Q: The target is a minor tail protein: MKFSGDYLYRARVVAYPEGSHHDVDYGGEIHTEPVPGWRPPGWRPEGNYIDIMNTDEFVWPVTNQVYASRTTAKKRADLLESFGATAVVERSSRIEWPEEAAS

The starting binder is: DDEDEEEIRELLQDILAEFQNAVAKAIRAYRFYRRLGGDGDDDDEEAEARFLRYIRAALQDFAEKLRNLLLYIQRRRQ

Structure prediction before any mutation:
């Protein structure tokens, strides 16, 4: 397991499918949010999804997780791409702890 | 088995994602109301009440979905 001075990884969406998101104005702050009711072409809720989620609506996987492993971030990116997004794995800048930054 | 565990993990991630999205929307809406409301005490109270009501609903929905998942897991073990 790598520590101190290592990197972290994340999946970042470069582009969502056209029509999947829309801009919402919050008093001058524009936020891109999922369109209610949108789903990837061909996606259907599998049998347990509706029973557990109480909805047949599609929910995008979260993208605010960071990982110590590039492979784990890649799996997340692949999941996002399976729904039609374009995603990349990003590496952080070098992790610096306070002792390292002071030197 | 392994496929069952992956399905459960994906469903849990979906539950978490929906909750996180709901909270993010509540925060954005709260900031918007606060910016428009000026210095009025009644406006601040209304913005806070709307925020808390939305968060409470999101928490209740999240808890219900987690309970549904637990019941699903229990049924699979029988």
């Amino acid at each position: 397991m790598k520590f101190s001075g290592d990197y972290l990884y994340r999946a970042r969406v470069v582009a969502y499918p056209e029509g999947s998101h829309h801009d919402v104005d919050y008093g001058g702050e524009i936020h891109t949010e999922p369109v209610p009711g949108w789903r990837p072409p061909g996606w259907r809720p599998e049998g347990n999804y509706i029973d557990i989620m109480n909805t047949d609506e599609f929910v995008w996987p979260v993208t605010n997780q960071v990982y110590a492993s590039r492979t784990t971030a890649k799996k997340r990116a692949d999941l996002l791409e399976s729904f039609g997004a374009t995603a990349v794995v990003e590496r952080s800048s070098r992790i610096e702890w306070p002792e390292e930054a002071a030197s | 088995d392994d496929e069952d565990e992956e399905e459960i993990r994906e469903l849990l991630q979906d539950i978490l994602a929906e909750f996180q999205n709901a909270v993010a929307k509540a925060i954005r809406a709260y900031r918007f109301y606060r910016r428009l409301g000026g210095d009025g005490d009644d406006d601040d109270e209304e913005a806070e009440a709307r925020f808390l009501r939305y968060i409470r609903a999101a928490l209740q929905d999240f808890a219900e979905k987690l309970r549904n998942l637990l019941l699903y897991i229990q049924r699979r073990r029988q």

A: All the structures and binding outcomes here come from computation, not measurement.

Q: Is predicted binding increased, decreased or unchanged by L69G in the binder?

A: Decreased. Leu69, on the binder's second helix, rests against target Ile52, and with glycine there is no reliable model of the complex. Glycine removes that nonpolar contact and may also loosen the helix. The starting binder remains the parent sequence, on which changes are made and judged.

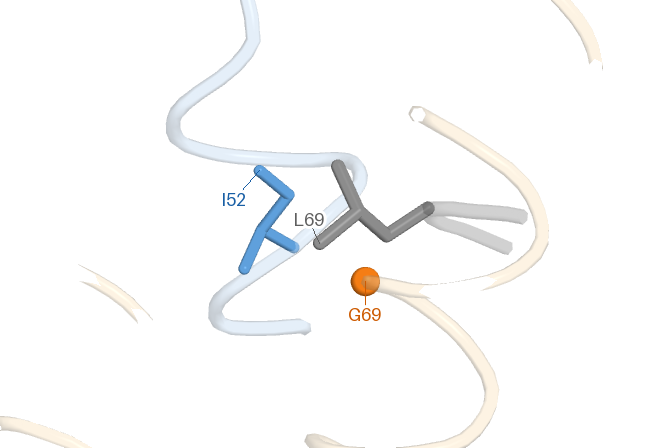
L69G beside target Ile52, with the old side chain gray, the new one orange and target residues blue. The close-ups each come from a single predicted structure, whose polar contacts are dashed; the discussion ignores those that don't recur across predictions.

Q: What is the verdict on R9D: tighter, looser or the same?

A: About the same, as predicted. Arg9, on the binder's first helix, has no steady partner, whereas Asp9 forms a salt bridge with target Arg76. The pairing brings no clear benefit, so Arg9 stays.

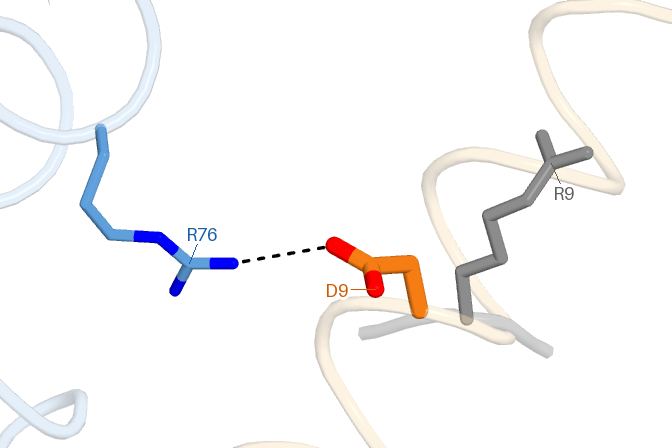
R9D with target Arg76.

Q: Does A17F strengthen the binder's hold?

A: No, predicted binding gets weaker. Ala17, on the binder's first helix, lies against target Val62, and the phenylalanine design cannot be placed with confidence. The ring probably needs more room than this spot offers.

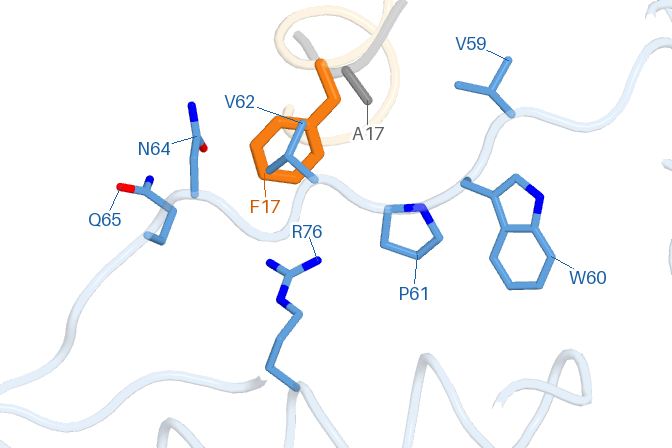
A17F laid onto the parent's pose, near target Val59, Trp60, Pro61 and Val62.

Q: How would you classify the effect of R35E?

A: Predicted binding decreases. Arg35, farther along the binder's first helix, hydrogen-bonds to the backbone of target Gly27. Glutamate reverses the charge and cannot donate that bond, which may be why no dependable complex emerges.

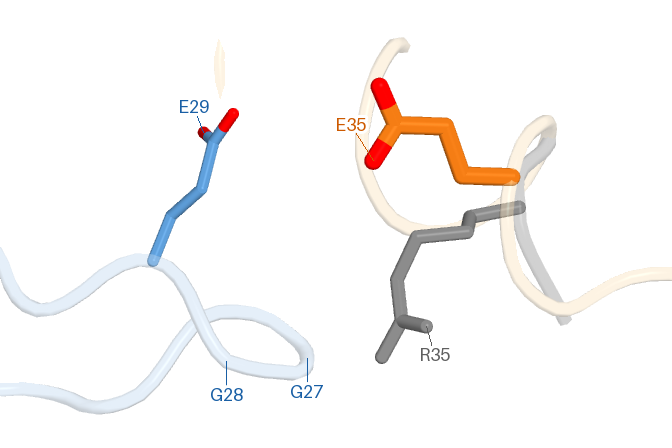
R35E laid onto the parent's pose, near target Gly27, Gly28 and Glu29.

Q: Is binding tighter, looser or the same with D14W?

A: Tighter, by prediction. Asp14, on the binder's first helix, touches target Met53. Tryptophan keeps that contact, reaches target Tyr49 and Val59, and hydrogen-bonds to the Val59 backbone. This largely nonpolar patch probably suits it better than a carboxylate. Elsewhere, binder Arg31 gains a salt bridge with target Glu29, and binder Arg35 bonds to the backbone of target Tyr26. D14W joins the parent sequence.

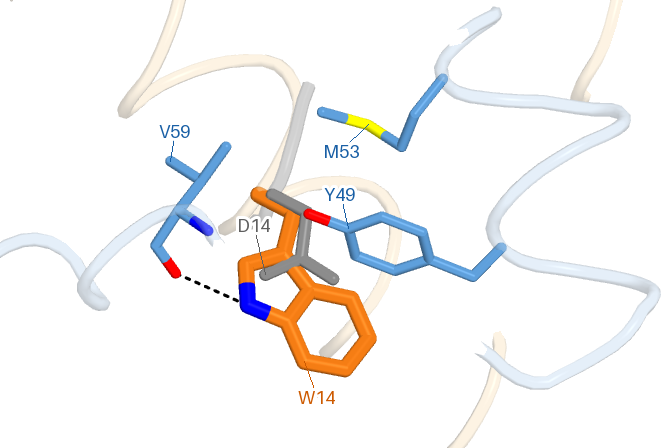
D14W with target Tyr49, Met53 and Val59.

Q: Do E7S and K25Y together strengthen binding?

A: No, it is predicted to be far weaker, with no trustworthy placement. On the parent's first helix, Glu7 hydrogen-bonds to target Asn48 and Lys25 lies against target Glu33. Serine may be too short, and tyrosine removes a positive charge beside an acid, but either change could be responsible.

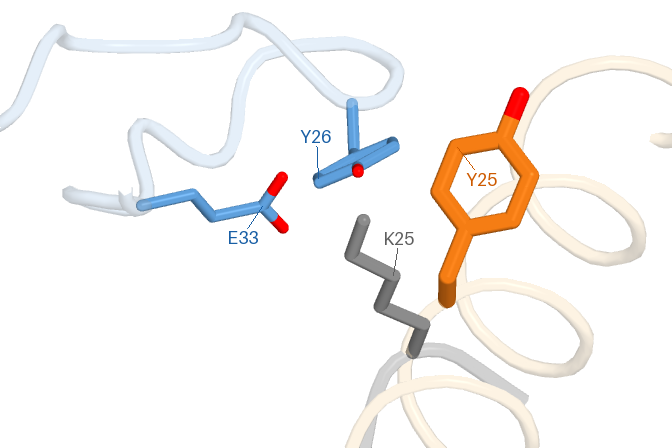
K25Y with target Tyr26 and Glu33.

Q: Does R31Y increase binding, decrease it or leave it unchanged?

A: It greatly decreases computed binding and leaves the binder's position uncertain. Tyrosine cannot replace the salt bridge from binder Arg31 to target Glu29, which suggests that this charge pair helps anchor the first helix.

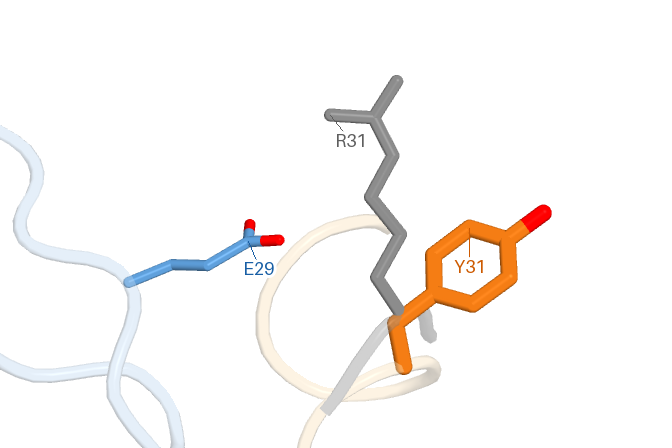
R31Y with target Glu29.

Q: What is your verdict on F32V, R35Q and L59T together?

A: Much looser in the prediction, with no convincing complex. In the parent, Phe32 covers target Tyr26 and Gly27, and binder Arg35 bonds to the Tyr26 backbone. Shorter side chains may give up that grip. Leu59, on the binder's second helix, has no steady target contact, though threonine could disturb the fold. These effects cannot be separated.

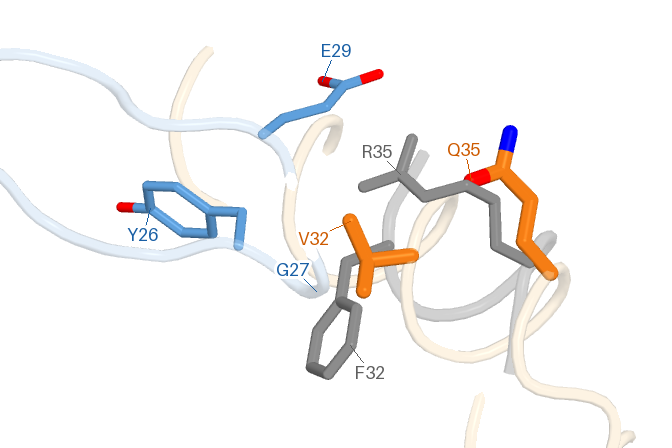
F32V and R35Q with target Tyr26, Gly27 and Glu29.

Q: Does pairing L11E with R35Y strengthen the hold?

A: No, modelled binding gets far weaker, and the bound arrangement is unresolved. Leu11, on the binder's first helix, nestles against target Tyr49 and Ile52, where burying a glutamate could be costly. Replacing binder Arg35 may also sacrifice its bond to target Tyr26.

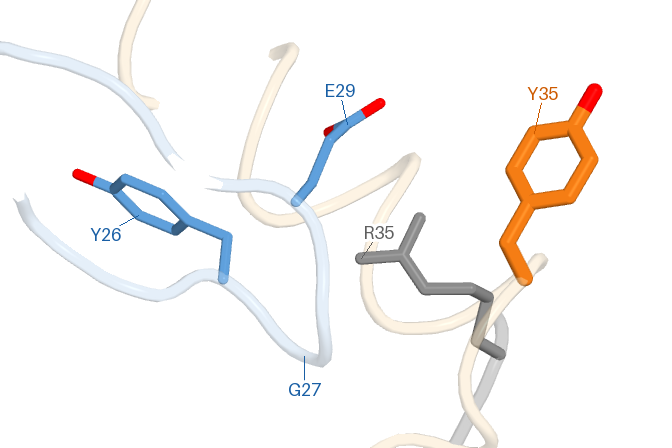
R35Y laid onto the parent's pose, near target Tyr26, Gly27 and Glu29.

Q: How do you classify E18I with F32V?

A: Expected binding is decreased. On the binder's first helix, Ile18 touches target Met53 and Val59, as glutamate does, while binder Val32 keeps target Tyr26 but loses Gly27. Binder Ala17 also loses target Val62, and binder Tyr72 loses its hydrogen bond to target Asn48. These scattered losses may add up. The parent sequence still carries only D14W.

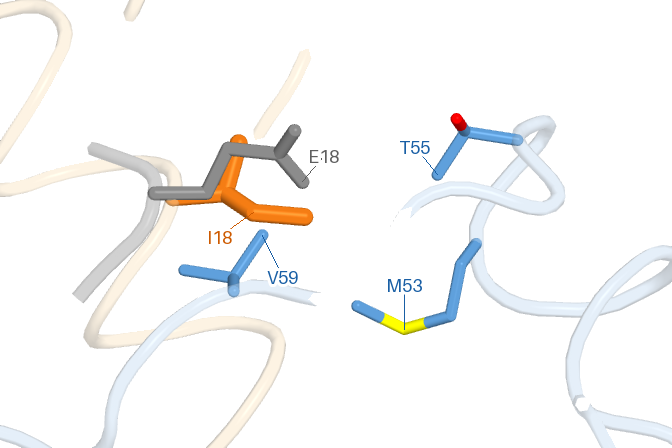
E18I with target Met53, Thr55 and Val59.

Q: Tighter, looser or the same with W14V?

A: Tighter, according to the prediction. Binder Val14 gives up tryptophan's hydrogen bond but keeps target Met53 and Val59 and adds Pro61. Binder Glu10 now meets target Leu79, binder Gln13 meets target Val62, and binder Lys25 forms a salt bridge with target Glu33, although binder Leu11 loses target Ile52. Position 14 seems to favor nonpolar side chains, and a compact one may let its neighbors settle closer. Val14 is carried forward.

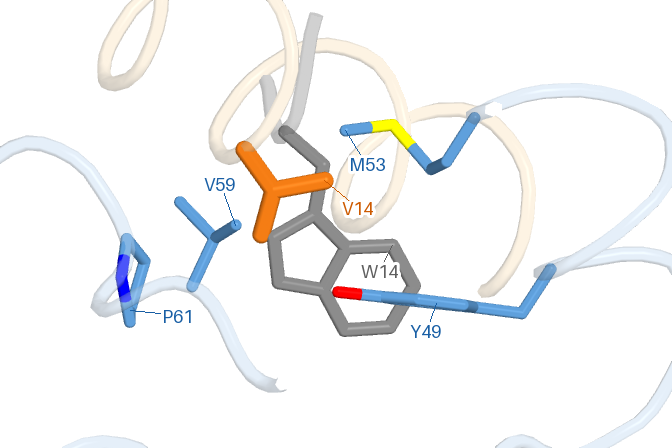
W14V with target Tyr49, Met53, Val59 and Pro61.

Q: Do Q20N, K25R and F32V strengthen binding?

A: No, predicted binding weakens. Binder residue 20, on the first helix, only grazes target Val62 and Asn64 in either form. Binder Arg25 stays against target Glu33 but lacks lysine's salt bridge, a possible cause. Binder Val32 retains target Tyr26 and Gly27 here. Every design containing F32V so far fares worse, but none isolates it.

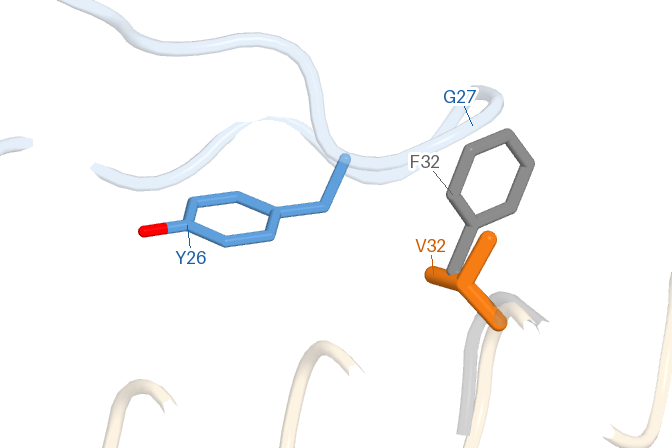
F32V with target Tyr26 and Gly27.

Q: Is binding increased, decreased or unchanged by Q13L with Y72F?

A: Increased, as computed. Like glutamine, binder Leu13 contacts target Pro61, Val62 and Arg76, but it trades a hydrogen bond to target Gln65 for one between its own backbone and that of Val62. On the second helix, binder Phe72 stays against target Asn48 and Ile52 without tyrosine's hydrogen bond. Binder Glu6 also gains a salt bridge with target Arg76. Neither change can take sole credit, and both enter the parent sequence.

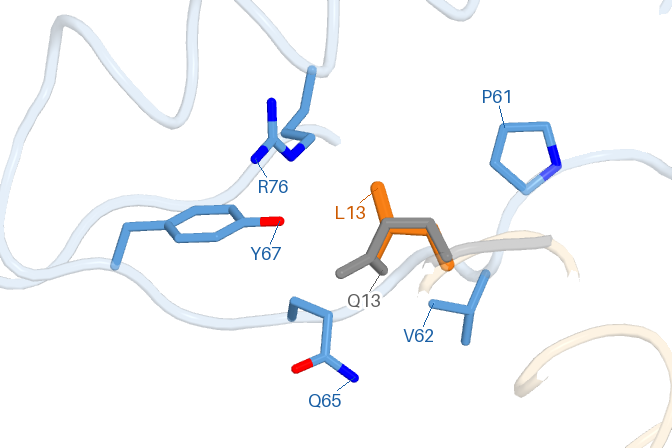
Q13L with target Pro61, Val62, Gln65 and Arg76.

Q: What is the verdict on E10Y, L11Y and K65R?

A: Tighter in the model. Binder Tyr10 keeps target Leu79 and adds Tyr49 and Phe83. Where binder Leu11 touches only target Tyr49, Tyr11 also reaches Asn48 and Ile52 and hydrogen-bonds to the Tyr49 backbone. On the second helix, binder Arg65 keeps lysine's contact with target Met53 and adds a bond to its backbone. Broader coverage of the target's helices plausibly explains the joint gain, and all three changes are kept.

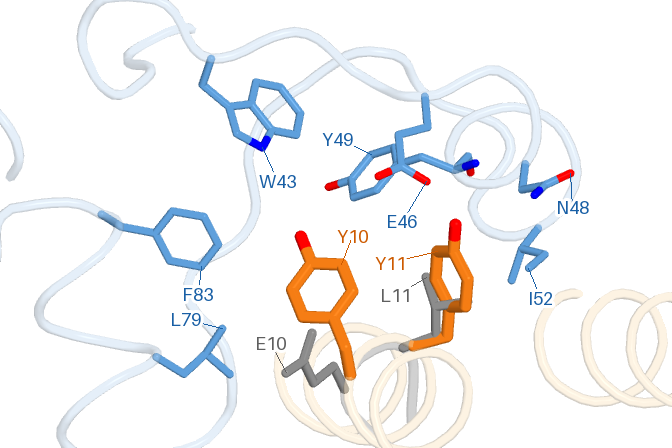
L11Y and E10Y with target Asn48, Tyr49, Ile52, Leu79 and Phe83.

Q: Do Y10K, L13Q and R65I strengthen the hold?

A: No, it is expected to be far weaker, and no credible complex emerges. Lysine puts a charge where binder Tyr10 meets target Tyr49, Leu79 and Phe83. Isoleucine cannot reproduce a side-chain hydrogen bond from binder position 65 to target Met53, and binder Gln13 undoes the earlier change beside target Pro61 and Val62. Any of these could contribute.

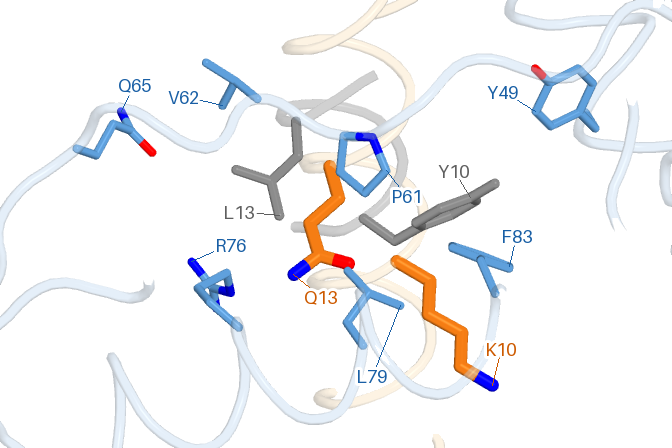
L13Q and Y10K laid onto the parent's pose, near target Tyr49, Pro61, Val62, Leu79 and Phe83.

Q: How would you classify L13A?

A: Predicted binding is essentially unchanged. Binder Ala13 keeps target Pro61 and the backbone bond to Val62, but loses leucine's packing against Val62 and Arg76. Binder Glu6 now touches target Lys75 without a salt bridge, while binder Arg9 meets target Thr72 and escapes the like charge of Arg76. Leucine's bulk seems dispensable, or these shifts offset its loss. The parent sequence keeps Leu13.

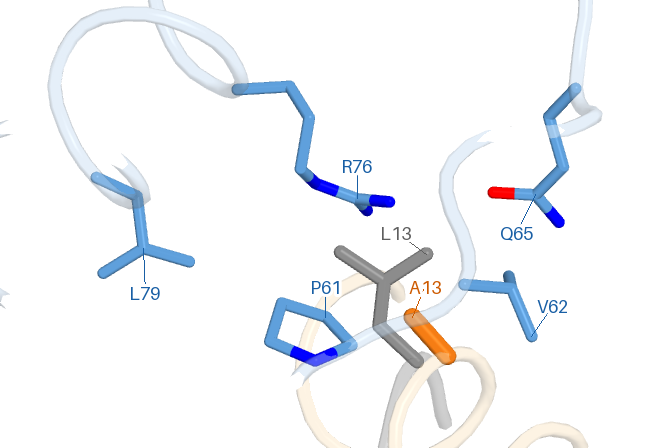
L13A with target Pro61, Val62 and Arg76.

Q: Which design is best overall?

A: The one carrying E10Y, L11Y, Q13L, D14V, K65R and Y72F. It has a confidently modelled interface and is predicted to bind far better than the start: DDEDEEEIRYYLLVILAEFQNAVAKAIRAYRFYRRLGGDGDDDDEEAEARFLRYIRAALQDFAERLRNLLLFIQRRRQ

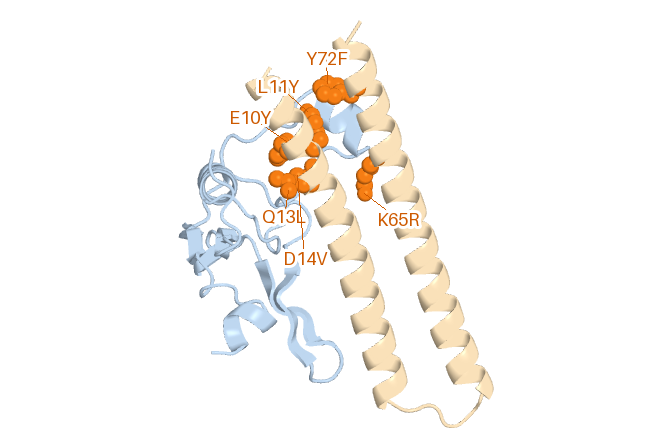
The final complex, with the target pale blue, the binder pale orange and side chains that differ from the start as orange spheres.

Q: What does this target want from a binder?

A: The predictions favor a nonpolar center over target Tyr49, Ile52, Met53, Val59, Pro61 and Val62. On the binder, that means valine ahead of tryptophan, and both ahead of aspartate, at 14, with a small residue at 17 and leucine at 69. Tyrosines at 10 and 11 with arginine at 65 are favored as a group, as is Leu13 with Phe72, although alanine serves about as well at 13.

Along the binder's first helix, they favor Lys25, Arg28 and Arg31 facing target Glu33 and Glu29, and binder Phe32 and Arg35 beside target Tyr26 and Gly27. Support for binder Arg28 comes from contacts alone, while Lys25 and Phe32 are only changed in combinations. The predictions argue against a bulky ring at binder position 17, glycine at 69, tyrosine at 31 and an acid at 35.